# A helical minibinder against a peanut cystatin

The target is a cystatin domain-containing protein from peanut, Arachis hypogaea.

Target sequence: MATPSTEIIGGWNVIKDLSSPTVTEVAIFAIEKGSTDLKLERVLHGQSQVVSGFQYLLVLSATTGNESNKYLAIVLQPANKESELIFFAPYLI

Starting design: NDDSFTKEDMQEMFQEKQEEAKKIVAAEGSDADEEEREYMFMMMVIQIMRDLLELYEAKKKAQQ

The 64-residue binder laid two helices against the target's β-strands. Helix 1 followed the target from E84 to L92, beginning with a salt bridge from binder K7 to target E84. Helix 2 covered target L57, L72 and I74, while its R50 reached target I9, W12 and Q47.

All structures and binding outcomes here were estimated by computation, and none was measured. Each trial mutated the incumbent, the best design up to that point.

## Trial 1

Q11->H + M49->A was predicted to improve binding and became the incumbent. In helix 1, H11 kept contact with target F87 and added A89, though glutamine's backbone hydrogen bond was absent. In helix 2, M49 had touched target L57, L72, I74 and F87; alanine touched only L72. A smaller side chain may have let the helix settle better, but neither mutation was tested alone.

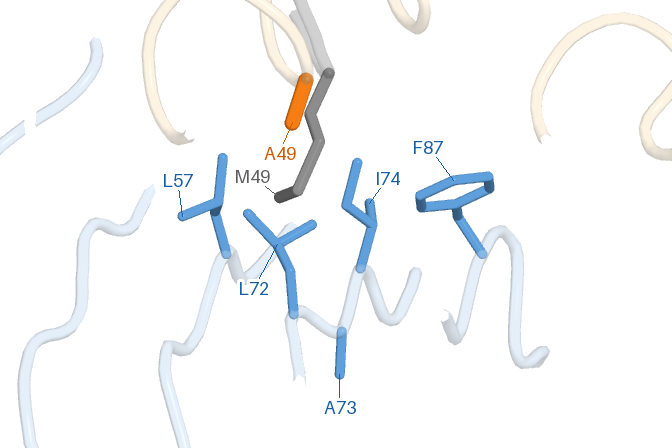
M49->A near target L57, L72, I74 and F87, with the old side chain gray, the new one orange and target residues blue. Dashes in these pictures mark polar contacts in a single prediction; the discussion ignores those that don't recur across predictions.

## Trial 2

H11->V + E19->Y + I46->L + A49->F was strongly disfavored by the calculation. V11 lost target A89, Y19 only grazed L92, and L46 traded H45 and V59 for Q47. F49 added target I74 and F87, but its bulk may have displaced neighboring side chains.

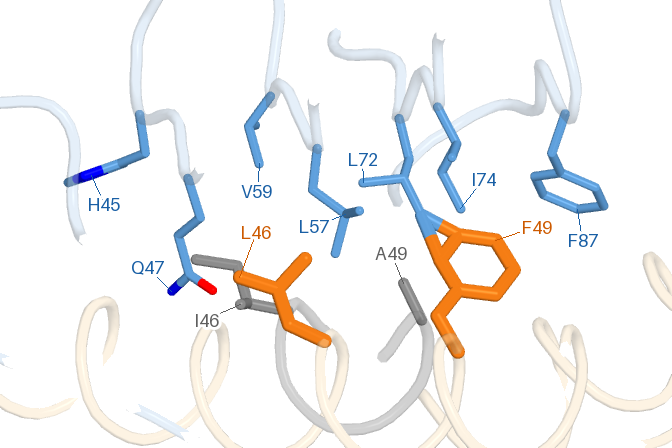
I46->L + A49->F beside target H45, Q47, L57, V59, L72, I74 and F87.

## Trial 3

With Q18->M + A32->L + I46->F + E57->M, predicted binding was weaker. The methionines gave up hydrogen bonds, at position 18 to the backbone of target P90 and L92, and at 57 to target Q55. Binder K7 also lost its salt bridge. F46 spread onto target G46 and Q47, apparently without compensating, and loop position 32 stayed clear of the target.

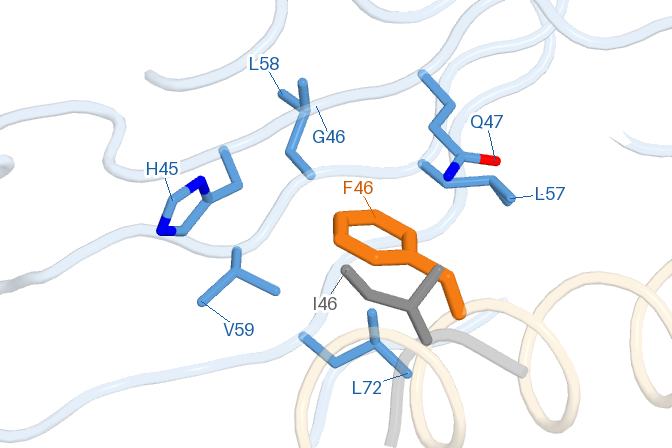
I46->F against target H45, G46, Q47, L57 and V59.

## Trial 4

M10->F + Q18->M + K22->R + F41->Y left predicted binding essentially unchanged, so the incumbent stayed. F10 rested on target F87 as methionine had, while R22 kept I93 but lost L92. M18 again lacked glutamine's backbone hydrogen bonds, a loss perhaps offset by a new one from Y41 to the backbone of target Y91.

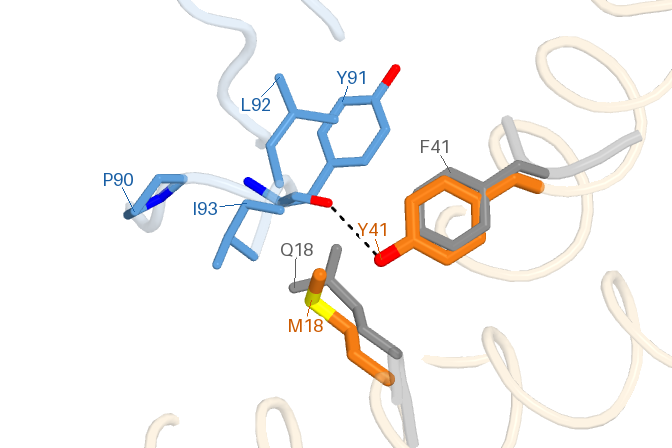
F41->Y + Q18->M alongside target P90, Y91, L92 and I93.

## Trial 5

M10->D + A49->F was expected to be a much weaker binder. D10 lost target F87, a nonpolar surface ill suited to a charged carboxylate. F49 reached target L57, L72, I74 and F87, yet binder K7 came away from E84, L85 and I86. Either mutation could have unseated that end of helix 1.

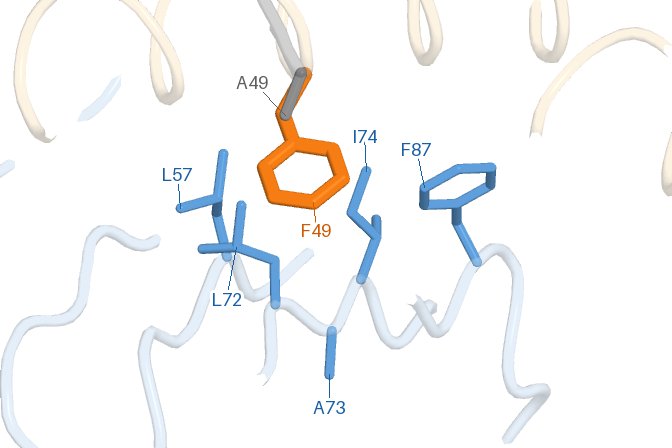
A49->F among target L57, L72, I74 and F87.

## Trial 6

H11->L + M42->F + R50->W + L53->M was predicted to impair binding severely. W50 still touched target W12 but lost L57 and arginine's hydrogen bond to Q47. L11 lost target A89, F42 exchanged Y91 for V59, and M53 shifted from W12 and Q55 toward I86. Binder K7 disengaged again, so the cost was probably spread over both helices.

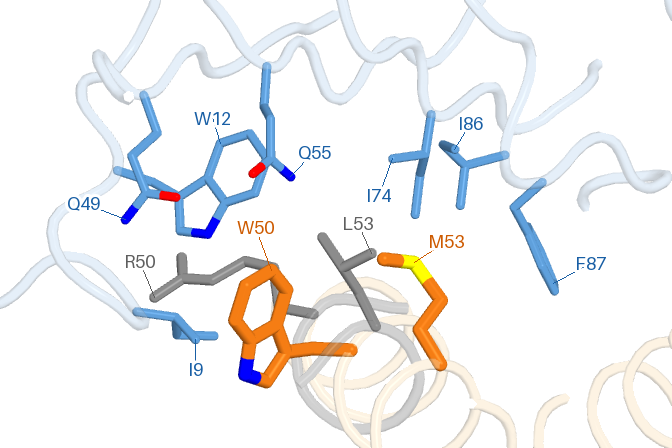
R50->W + L53->M near target I9, W12, Q55, I74 and I86.

## Trial 7

The design with K7->N + Q15->M + A49->L + L53->N was predicted to bind more weakly. Neutral N7 hydrogen-bonded to the backbone of target I86 but could not replace the salt bridge to E84. N53 kept only target I74. Added nonpolar contact, from M15 to target L92 and from L49 to L57, I74 and F87, did not rescue the combination.

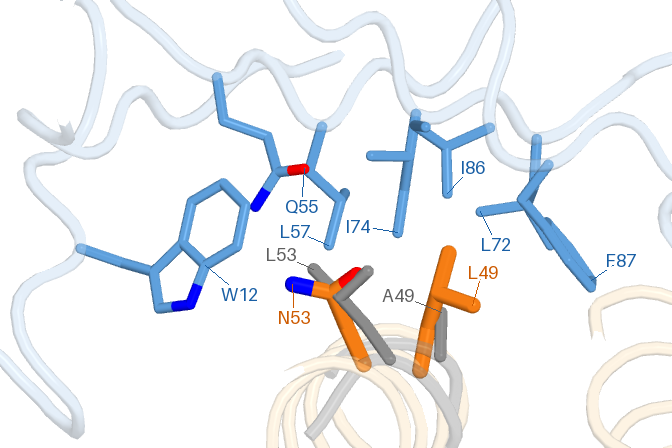
A49->L + L53->N facing target W12, Q55, L57, L72, I74 and F87.

## Trial 8

M42->I + L53->N made little difference to predicted binding and was not kept. I42 retained packing on target Y91 but lost H45 and a backbone hydrogen bond. N53 left target W12 and hydrogen-bonded to Q55, while binder K60 gained a salt bridge to E84. These polar gains may have balanced the losses.

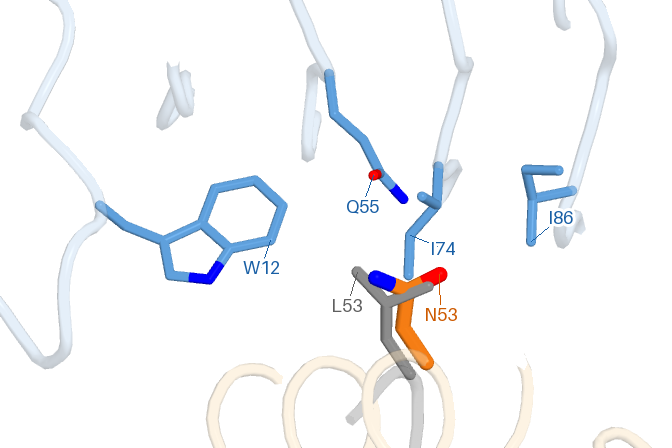
L53->N beside target W12, Q55, I74 and I86.

## Trial 9

E57->D + K59->A was favored by the calculation and became the incumbent. The shorter D57 scarcely reached target Q55, losing glutamate's hydrogen bond, and position 59 had no lasting target contact before or after. Binder M42 gained target V59, but the contacts offered no clear explanation.

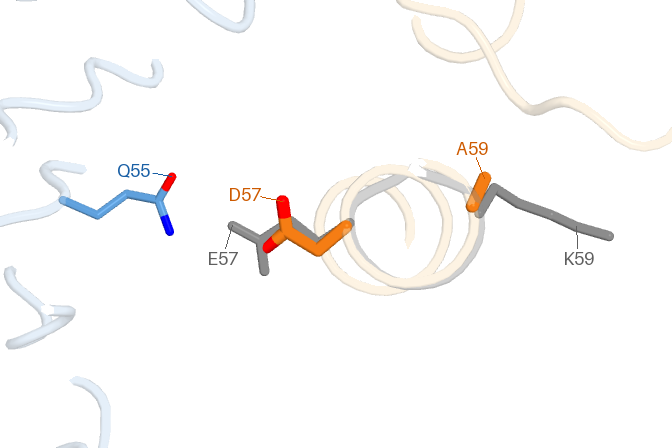
E57->D + K59->A, shown with target Q55.

## Trial 10

Predicted binding was far weaker after F14->I + K22->M. The ring of F14 had spanned target F87, A89 and Y91, whereas the shorter, branched isoleucine reached only F87. M22 touched target L92 but could not make lysine's hydrogen bond to its backbone. Both changes plausibly loosened helix 1.

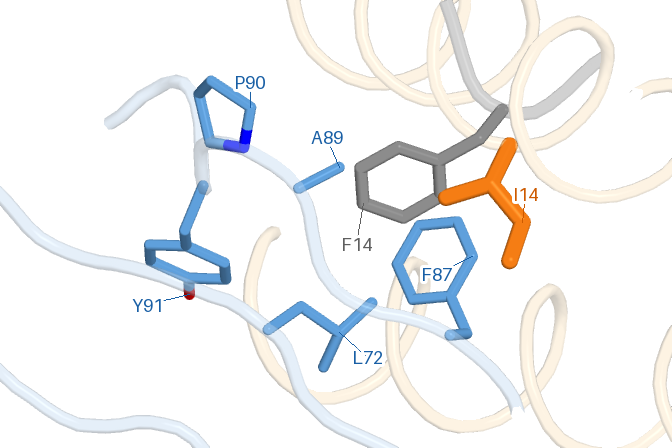
F14->I near target L72, F87, A89 and Y91.

## Trial 11

D2->P + Y39->E + V45->L + Q63->N was expected to be a stronger binder and became the incumbent. Only position 45 touched the target, with leucine resting on Y91 as valine had. Leucine favors helices more than valine does, which may have helped, but the unchanged contacts left the gain unexplained.

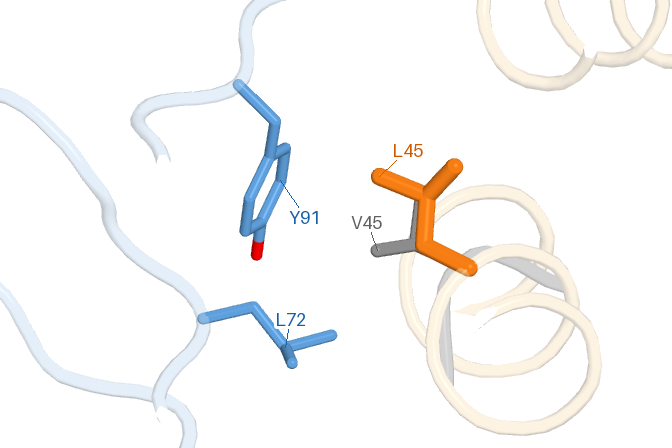
V45->L beside target L72 and Y91.

## Trial 12

A49->M + L53->F was predicted to impair binding. The restored M49 touched target I74 and F87 in place of L72, and F53 added L76 and I86 to leucine's partners. Enlarging side chains one helical turn apart may have overfilled the space above target I74.

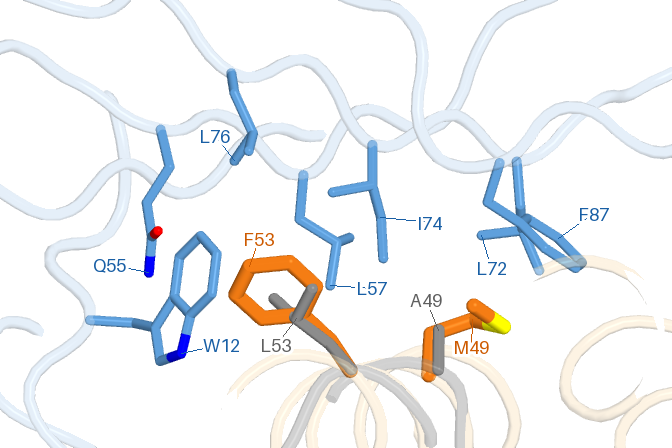
L53->F + A49->M over target W12, Q55, L72, I74, L76 and F87.

## Trial 13

The calculation heavily disfavored K7->M + H11->M. M7 lay along target L85, I86 and F87 but forfeited the salt bridge to E84 and the hydrogen bond to the L85 backbone. M11 moved from target F87 to A89, losing the hydrogen bond that H11 now made to the F88 backbone. Nonpolar contact seemed a poor substitute along this strand.

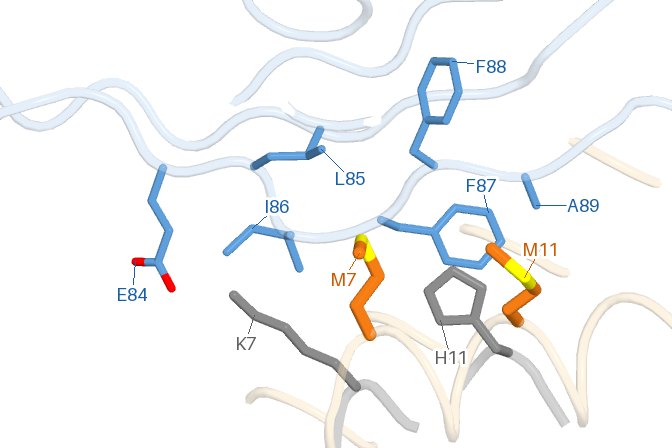
K7->M + H11->M along target E84 through A89.

## Trial 14

M10->L + L45->E + I46->A + R50->K was predicted to bind much more weakly. L10 kept target F87, but E45 placed a charge against the Y91 ring, and A46 lost H45 and V59. K50 preserved most of arginine's contacts yet missed the backbone of target I9, perhaps because lysine has less reach and fewer hydrogen-bond donors.

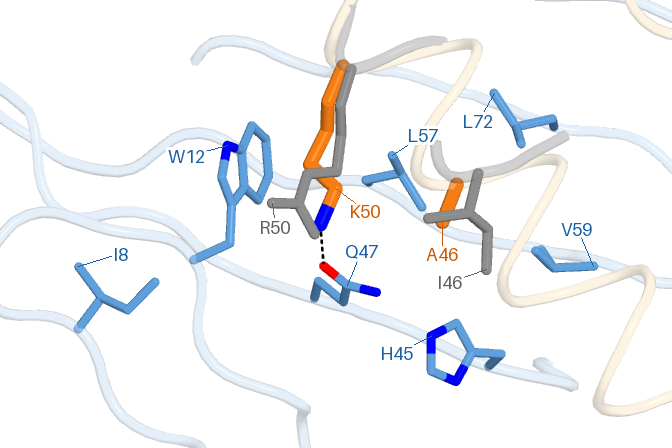
R50->K + I46->A near target W12, H45, Q47, L57 and V59.

## Trial 15

For H11->Q + Q18->M + F41->W + M42->T, predicted binding was weaker. Q11 and W41 had the same partners as the residues they replaced. T42 traded target H45 and V59 for Y91, and both position 18 and binder K22 lost hydrogen bonds to the L92 backbone. Those losses offered the most visible explanation.

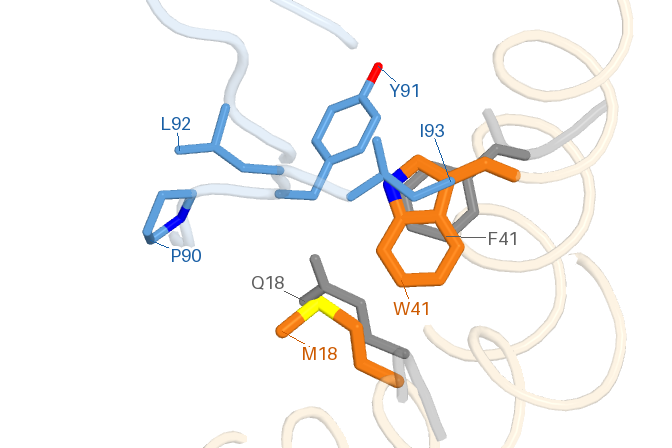
F41->W + Q18->M beside target P90, Y91, L92 and I93.

## Trial 16

F14->M + R50->Y was expected to be a far weaker binder. M14 kept target F87 but lost L72 and A89. Y50, like lysine before it, retained target W12, Q47 and L57 without bonding to the I9 backbone. Either loss could have contributed.

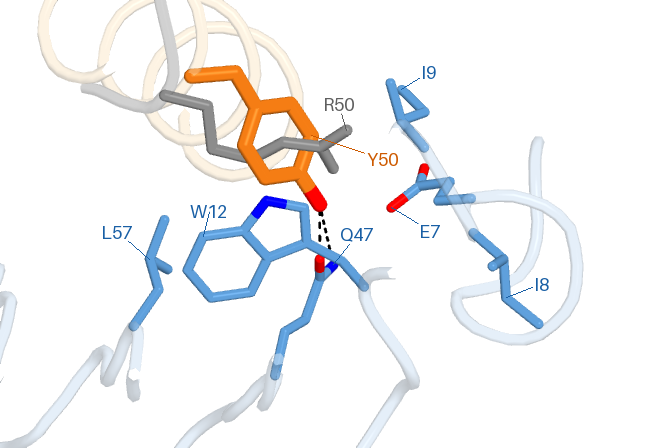
R50->Y near target I9, W12, Q47 and L57.

## The resulting design

The best design came from trial 11 and carried D2->P + Q11->H + Y39->E + V45->L + M49->A + E57->D + K59->A + Q63->N. It was predicted to bind far more tightly than the start, with a confidently modelled interface that also included a salt bridge from binder E38 to target K70.

Final sequence: NPDSFTKEDMHEMFQEKQEEAKKIVAAEGSDADEEEREEMFMMMLIQIARDLLELYDAAKKANQ

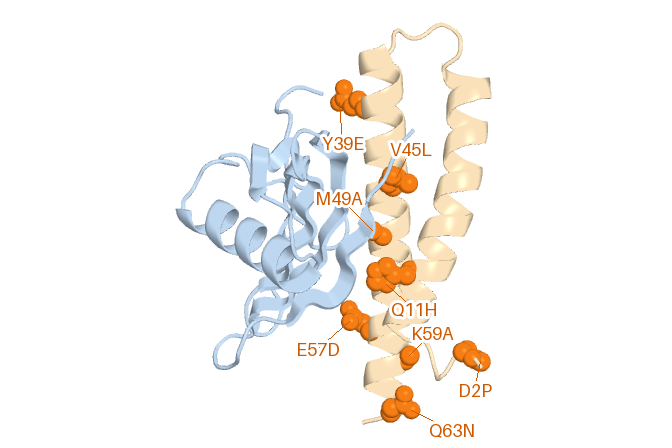
The final complex, with the target pale blue, the binder pale orange and side chains that differ from the start as orange spheres.

## What the target wants

Because mutations always came in groups, preferences at single positions remain inferences. On helix 1, the predictions favor lysine at 7 for target E84, a nonpolar residue at 10 against F87, histidine at 11 beside F87 and F88, and phenylalanine at 14 across L72, F87 and A89. Binder Q18 and K22 supplied hydrogen bonds to the backbone of target L92, although one combination replaced both without a predicted penalty.

On helix 2, the predictions favor an aromatic ring at 41 and leucine at 45 against target Y91, isoleucine at 46 over H45, L57 and V59, and arginine at 50 to link I9, W12 and Q47. Binder M42 and L53 completed the packing but tolerated replacement by isoleucine and asparagine together. Position 49 appeared best kept small, since every combination that enlarged its alanine was disfavored despite touching more of the target there.

The calculations argue against acidic residues at 10 or 45, loss of the ring at 14, and exchanging the polar anchors at 7 and 50 for nonpolar bulk.